# Nanobody variants against an Hsp90 ATPase activator homologue

The target is the Activator of Hsp90 ATPase homologue 1/2-like C-terminal domain-containing protein from the Terrabacteria group.

Target sequence: MVVNVCPAAVSFAPPEKIWSVLTTAERIGEWQDARFISAEPPGAMKAGQVIKLAARGFGREWPVRIDVLDVDPQRRWVDMVVHLPFGVDNHEHVTLTQTKDGGTLVRRN

Starting nanobody, numbered sequentially along the chain: QLQLVESGGGLVQAGGSMRLSCAASRNTEFWLVGWHRQAPGKQRELVAKIVLSPTPYADSVKGRFTISRDNTKNTVYLQMNSLKVEDTAVYYCAASGLFSDFRYWGQGTQVTVSS

The two are predicted to dock like this:
Amino acid sequence: MVVNVCPAAVSFAPPEKIWSVLTTAERIGEWQDARFISAEPPGAMKAGQVIKLAARGFGREWPVRIDVLDVDPQRRWVDMVVHLPFGVDNHEHVTLTQTKDGGTLVRRN
Amino acid sequence: QLQLVESGGGLVQAGGSMRLSCAASRNTEFWLVGWHRQAPGKQRELVAKIVLSPTPYADSVKGRFTISRDNTKNTVYLQMNSLKVEDTAVYYCAASGLFSDFRYWGQGTQVTVSS
Repeated sequence: MVVNVCPAAVSFAPPEKIWSVLTTAERIGEWQDARFISAEPPGAMKAGQVIKLAARGFGREWPVRIDVLDVDPQRRWVDMVVHLPFGVDNHEHVTLTQTKDGGTLVRRN
Repeated sequence: QLQLVESGGGLVQAGGSMRLSCAASRNTEFWLVGWHRQAPGKQRELVAKIVLSPTPYADSVKGRFTISRDNTKNTVYLQMNSLKVEDTAVYYCAASGLFSDFRYWGQGTQVTVSS
């Protein structure tokens, strides 16, 4: 299921910092209410990587799996499928662009 | 787990100024943080939110309230100027991960504006 709300966030941090945080699954807790479980293969996001998380909601943890479909570190985008409980699948395309002030615009479509 | 503690509320004369603080128990630099308020007999309303960028403010506070963040102290502020009696409310700090609904809430701080 794809929800098309204009989810965008701007950070004063430069794109390299935001990219590192968002594409390193072990760092999930720095920007989401979730706990890292595993990434196979380990390391930064790459096509074919499977990430397992425990996301917090309603007073408990829920299993979440992310299948990374494709990553372009040079253009700074990631395609993935987020598999949520109850058979809900979200297809996510995340892009980072630099703002005029040297910060980062993060978009999720 | 994330814990939020509001401070800085109290009594202030109409037209005055006050700054609220929201201290977080851990780094929330990349999290969404917001201020809500609940006046007696009213529903809780979003006043301002920040994720390190300009944010929409509620129409009733535009130009009077400013939200800001000091990541070195894990603290988000709400600067309230030109206060009106109708700004009287319990003010709550709330936070969530990026792109999520608010999930963590403080216990609130009372702001009372006297005429």

All structures and binding outcomes here are computed, not measured.

1. The first round tries Phe99Ile in the binder's CDR3, where the ring rests against target Pro7, Ala8, Ala9 and Arg108. The modelled interface is plausibly less stable, so the starting design remains the running best. Ile99 cannot be placed reliably, but a shorter, branched side chain may cover this patch less well.

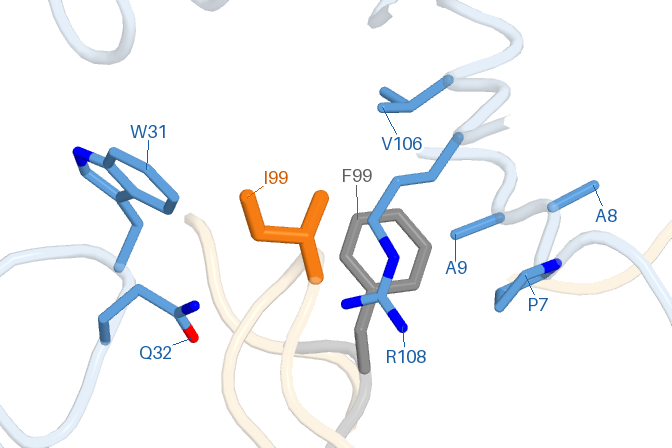
Phe99Ile near target Pro7, Ala9 and Arg108, with the old side chain gray, the new one orange and target residues blue. In every panel, a dashed line is a polar contact in that particular model; the description keeps to bonds found in a majority of the models.

2. Phe99Arg replaces the same ring with a positive charge. Predicted affinity falls far below the running best. No dependable pose emerges, though arginine presumably suits neither the nonpolar patch nor the like charge of target Arg108.

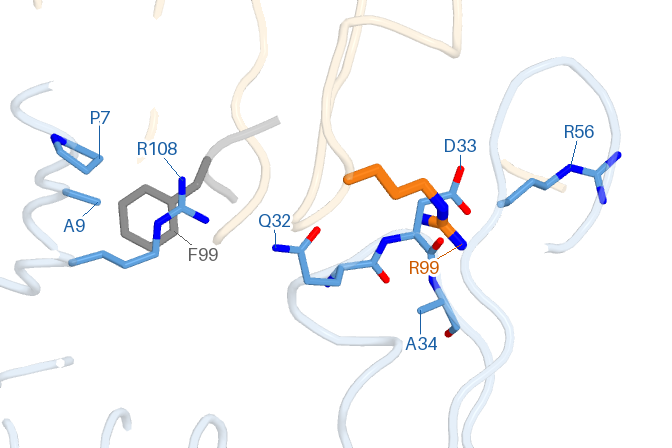
Phe99Arg overlaid on the earlier pose, near target Pro7, Ala9 and Arg108.

3. Phe30Leu/Ser53Val changes a CDR1 ring lying against target helix residues Ile18, Val21, Glu30 and Trp31, and a CDR2 serine that grazes target Val10. Binding probably deteriorates, according to the prediction. The geometry is uncertain, and either lost aromatic packing or the missing hydroxyl could be responsible.

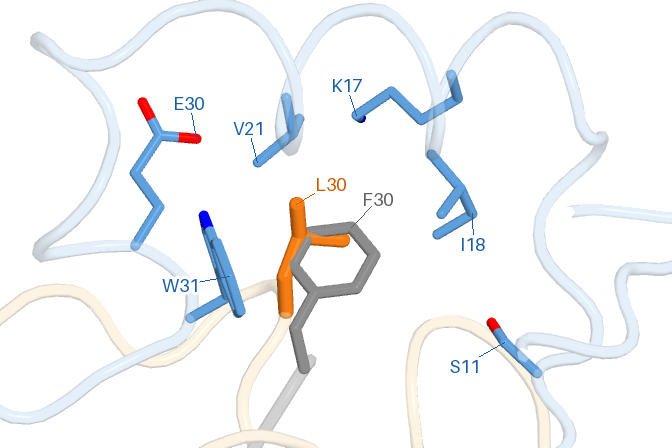
Phe30Leu among target Ile18, Val21, Glu30 and Trp31.

4. Leu52Tyr/Gly97Leu enlarges a CDR2 residue touching target Ser11 and a CDR3 glycine that skims target Trp31, Gln32 and Asp33. The variant is predicted to bind far worse. Its contacts are unresolved, but crowding at either site is a reasonable guess.

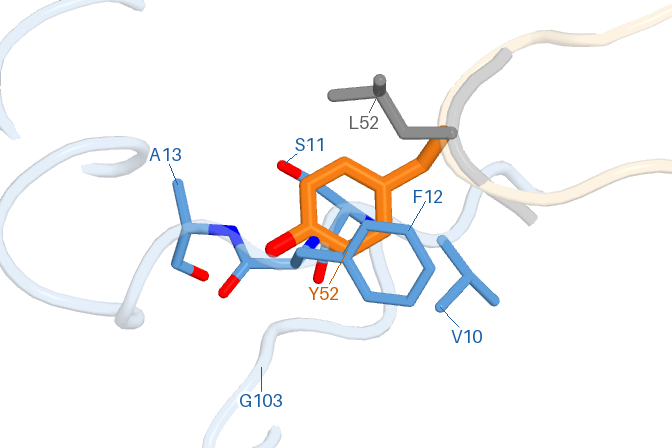
Leu52Tyr overlaid on the earlier pose, near target Val10, Ser11 and Phe12.

5. Trp31Phe/Phe99Tyr keeps both positions aromatic. The binder's Trp31, in CDR1, spans target residues Glu30 through Asp33, while Phe99 meets the patch around target Pro7. The modelled complex seems far more loosely bound. With no trustworthy structure, the smaller ring at 31 and the added hydroxyl at 99 both remain suspects.

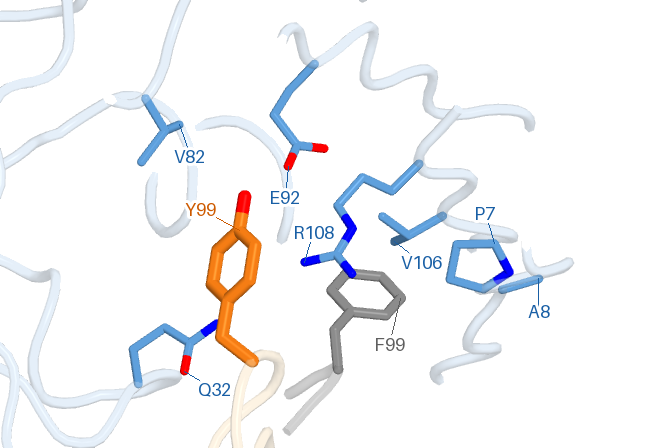
Phe99Tyr overlaid on the earlier pose, near target Pro7, Val106 and Arg108.

6. Trp31Ser/Tyr104Gly removes that tryptophan along with a CDR3 tyrosine that leans on and hydrogen-bonds to target Asp33. The predicted interface is much less stable. The binder has no clear placement, likely because two broad packing surfaces disappear together.

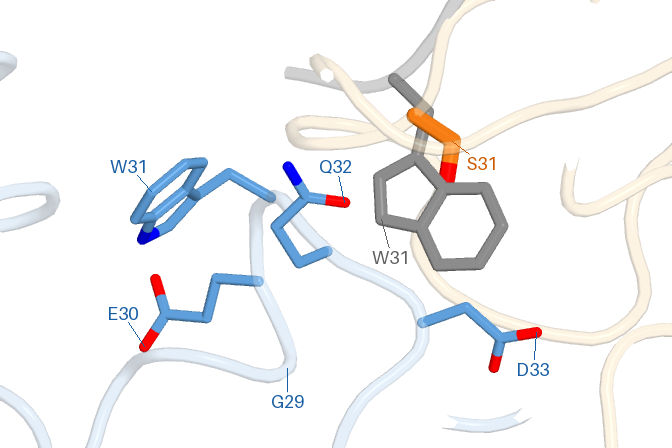
Trp31Ser overlaid on the earlier pose, beside target Gly29 through Asp33.

7. Trp31Thr changes only the tryptophan covering target Glu30 through Asp33. Computed affinity shows a large decline from the running best. New contacts cannot be assigned, but this single change suggests the wide indole supplies packing that a small polar residue cannot.

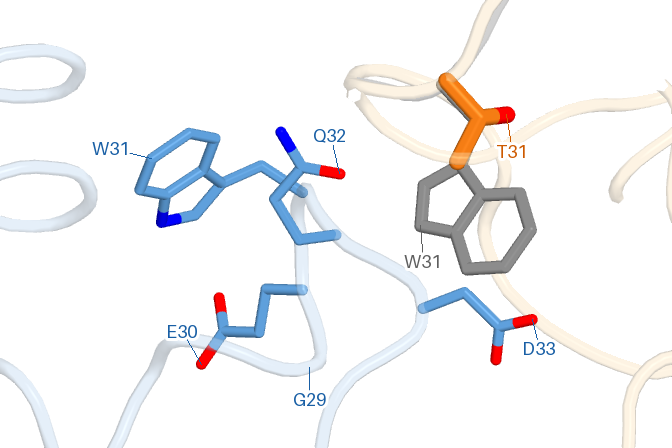
Trp31Thr overlaid on the earlier pose, beside target Gly29 through Asp33.

8. Glu29Trp replaces the CDR1 glutamate that forms a salt bridge with target Lys17. Binding is expected to deteriorate sharply. The pose is in doubt; tryptophan cannot keep the charge pair, and its bulk may add to the cost.

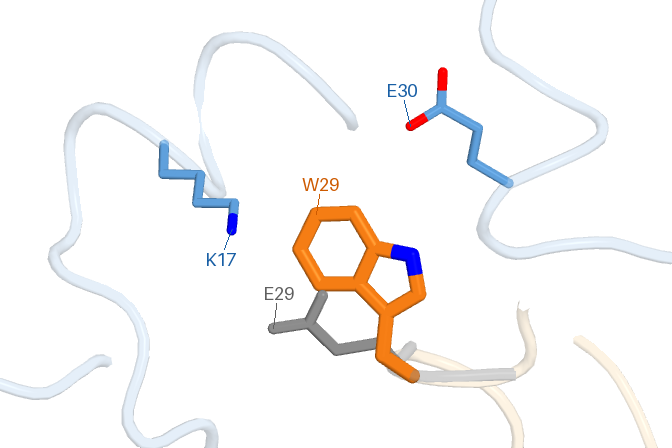
Glu29Trp overlaid on the earlier pose, near target Lys17 and Glu30.

9. Tyr104Leu puts an aliphatic side chain in place of the tyrosine bonded to target Asp33. This variant is predicted to bind worse. Its arrangement is unclear, but leucine has no hydroxyl to offer a carboxylate, which plausibly explains the loss.

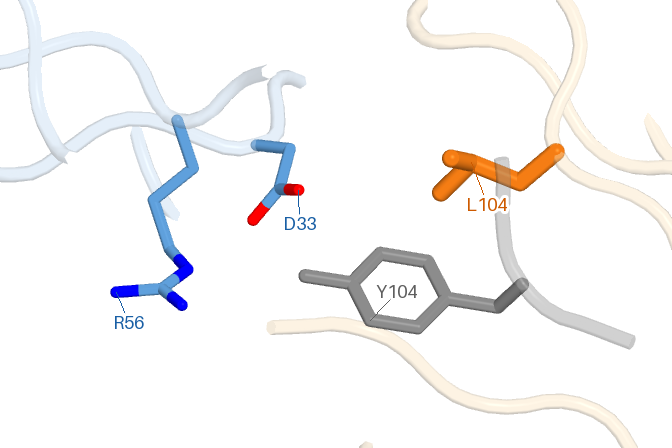
Tyr104Leu near target Asp33 and Arg56.

10. Pro54Thr/Pro56Asp replaces two CDR2 prolines, neither in steady contact with the target. The modelled complex seems more tightly bound, and this variant becomes the running best. Thr54 hydrogen-bonds to the backbone of target Val10, and binder Ser53 gains a bond to the backbone of target Phe12. Asp56 makes no lasting contact. Proline restricts the backbone and lacks an amide hydrogen, so removing it may help CDR2 align with the target strand, though neither change is tested alone.

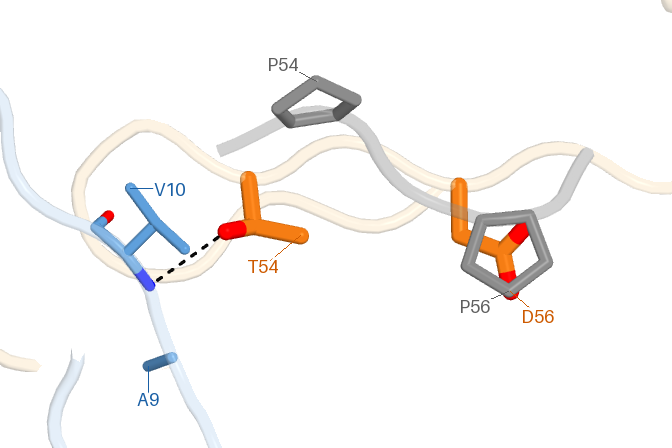
Pro54Thr/Pro56Asp with target Ala9 and Val10.

11. Thr28Ile/Arg103Lys changes a CDR1 threonine with no steady partner and a CDR3 arginine that hydrogen-bonds to the backbone of target Arg56. The computed interface is plausibly more stable, and both changes carry forward. Lys103 keeps that bond and adds packing and a salt bridge with target Asp33, while binder Gln1 now touches target Arg56. Ile28 still has no steady partner, so lysine's fit is the more visible explanation, although this round cannot separate the two.

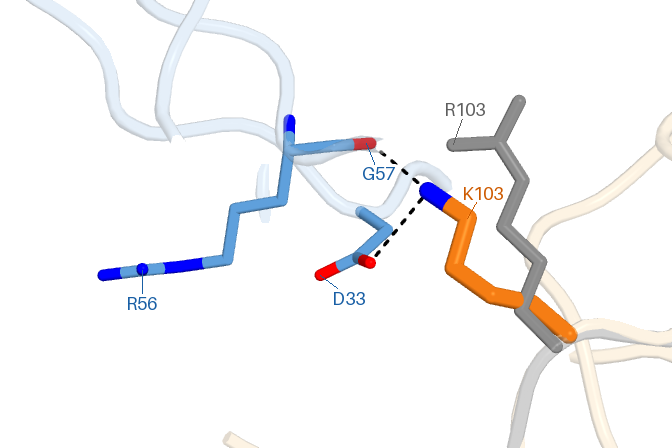
Arg103Lys with target Asp33, Arg56 and Gly57.

12. Leu52Val/Ser100Gly shortens a leucine now lying along target Ala9, Val10 and Ser11, and removes a CDR3 serine's side chain where it hydrogen-bonds to target Gln32. Predicted affinity drops steeply from the running best. No reliable pose results; valine may fall short of the strand while glycine gives up a polar contact.

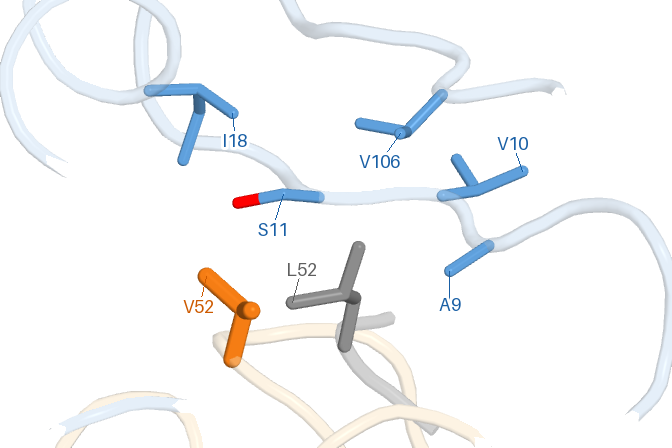
Leu52Val near target Ala9, Val10, Ser11 and Val106.

13. Ser100Gly/Asp101Ala again changes the serine bonded to target Gln32, this time with a neighbor that has no steady contact. Modelled binding probably deteriorates. Neither new residue holds a contact, and binder Leu98 also loses its backbone bond to target Gln32, although Phe99 gains packing against target Trp31. Weaker hydrogen bonding around Gln32 is a likely cause.

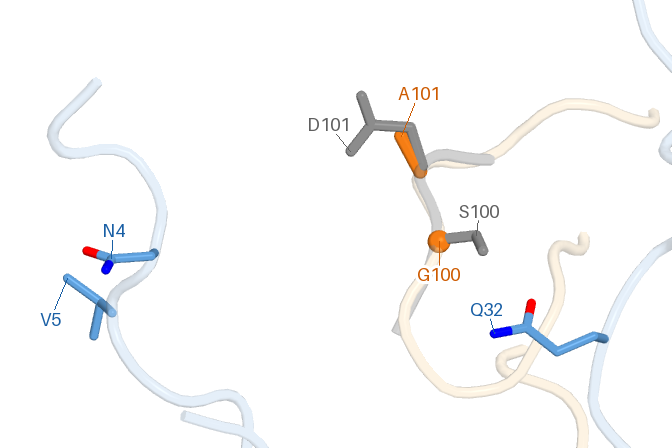
Ser100Gly/Asp101Ala with target Asn4, Val5 and Gln32.

14. Leu52Phe/Phe99Asp alters the leucine on the target's Ala9 to Ser11 strand and the ring that now touches target Pro7, Val106 and Arg108. The variant is expected to bind far worse. Its contacts are uncertain. Burying a carboxylate could be costly even near Arg108, and a ring at 52 may not fit.

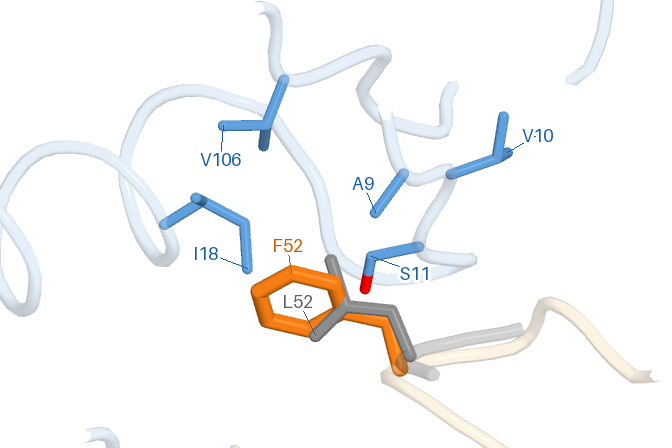
Leu52Phe near target Ala9, Ser11, Ile18 and Val106.

15. Lys103Arg restores arginine where lysine engages target Asp33 and the Arg56 backbone. The predicted complex seems more loosely bound. Arginine keeps both the salt bridge and the hydrogen bond, but packing against Asp33 goes, as does binder Phe99's contact with target Val106. This isolates a preference for lysine, apparently a matter of shape since the charge is the same.

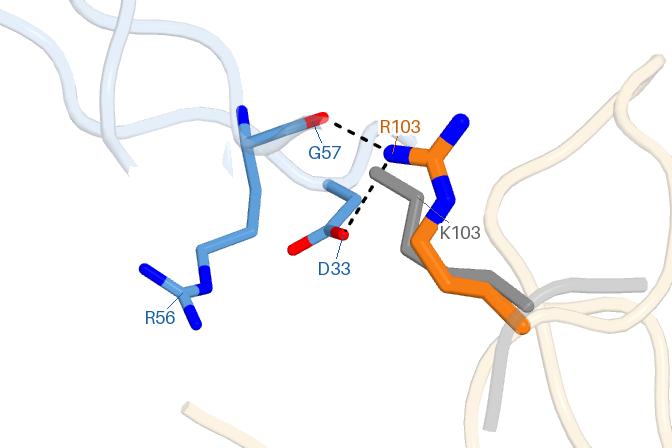
Lys103Arg with target Asp33, Arg56 and Gly57.

16. Ser53Met/Asp101Gln changes a serine that touches target Ser11 and Phe12 and bonds to the Val10 and Phe12 backbones, plus the still unengaged aspartate. The modelled interface is far less stable. Met53 keeps the backbone pairing with Val10 and packs along Val10 to Phe12, but loses the Phe12 bond. Gln101 finds no steady partner. Binder Phe30 gains contact with target Ile18, while Phe99 leaves target Val106. Extra packing may not repay the lost bond, though removing the charge at 101 could also matter.

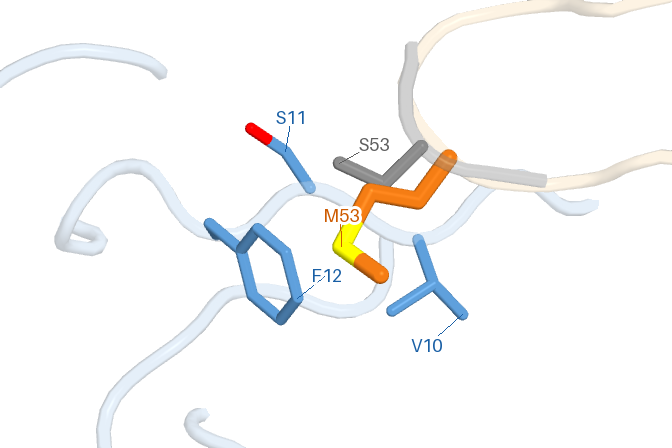
Ser53Met beside target Val10, Ser11 and Phe12.

17. Phe30Val/Trp31Gln replaces both CDR1 aromatics. The phenylalanine touches target Val21, Glu30 and Trp31, and the tryptophan bonds to the target's Glu30 backbone and covers its Trp31 through Asp33. Computed affinity shows a large decline from the running best. The binder cannot be positioned with confidence, presumably because these smaller residues leave much of that surface uncovered.

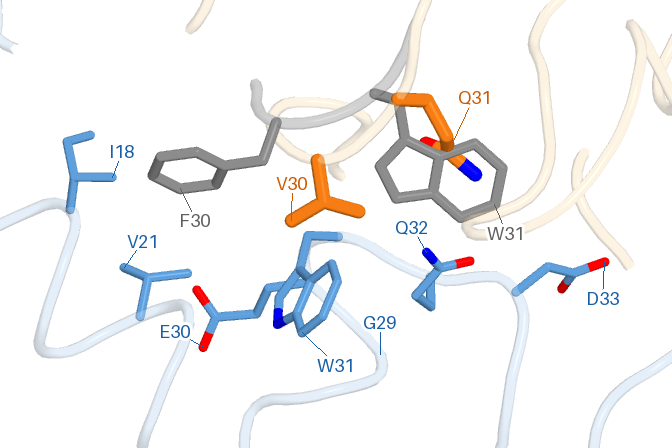
Phe30Val/Trp31Gln overlaid on the earlier pose, near target Val21, Glu30, Trp31 and Asp33.

18. Glu29Trp/Leu98Phe changes the partner of target Lys17 and a CDR3 leucine that rests on target Trp31, its backbone bonding to that residue and Gln32. Binding is predicted to deteriorate greatly. No dependable contacts emerge. Glu29Trp alone is already very costly in round 8, so this says little about phenylalanine at 98.

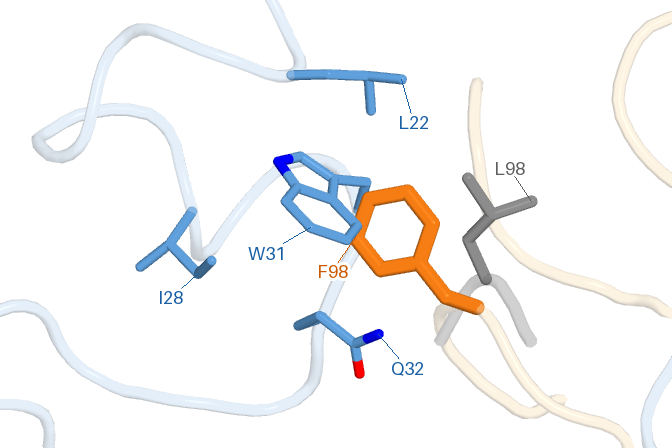
Leu98Phe overlaid on the earlier pose, near target Leu22, Ile28, Trp31 and Gln32.

19. Ser96Gly removes a CDR3 side chain with no steady target contact. The modelled complex seems more tightly bound, making this the running best. Gly96 holds no contact itself, but binder Phe99 gains a backbone hydrogen bond to target Arg108, Asp101 bonds to the backbone of target Asn4, and Phe102 settles against Asn4. Binder Gln1 loses its contact with target Arg56. Glycine probably permits a loop shape that brings the rest of CDR3 closer.

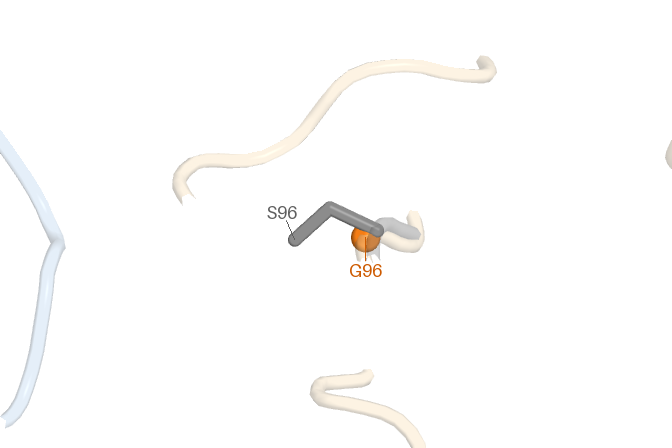
Ser96Gly, with no target residue close enough to be drawn.

The overall best design carries Thr28Ile/Pro54Thr/Pro56Asp/Ser96Gly/Arg103Lys. It is predicted to bind far better than the start, and its interface is modelled with confidence.

Final sequence: QLQLVESGGGLVQAGGSMRLSCAASRNIEFWLVGWHRQAPGKQRELVAKIVLSTTDYADSVKGRFTISRDNTKNTVYLQMNSLKVEDTAVYYCAAGGLFSDFKYWGQGTQVTVSS

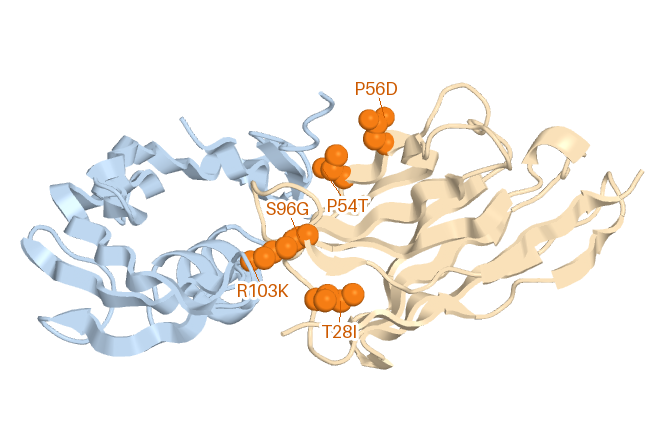
The whole final complex, with the target pale blue, the binder pale orange and side chains that differ from the start as orange spheres.

In the binder's CDR1, the predictions favor an acidic Glu29 opposite target Lys17, and large aromatics at 30 and 31 against the target's helical surface. The evidence is most direct for Glu29 and Trp31. In CDR2, they favor a medium hydrophobic Leu52 followed by small polar Ser53 and Thr54, which hydrogen-bond to the target backbone around Val10. These CDR2 preferences all rest on paired changes.

In CDR3, the favored design has a flexible Gly96, Leu98 against target Trp31, an aromatic Phe99 by target Val106 and Arg108, and Ser100 bonded to target Gln32. Binder Asp101 and Phe102 reach target Asn4, while Lys103 and Tyr104 offer target Asp33 a positive charge and a hydrogen bond donor.

The predictions argue against shrinking the interface aromatics, putting charge at 99, giving up the salt bridge at 29 or using arginine at 103. Less directly, they disfavor extra bulk at 52, 53 or 97 and the pair of prolines in CDR2.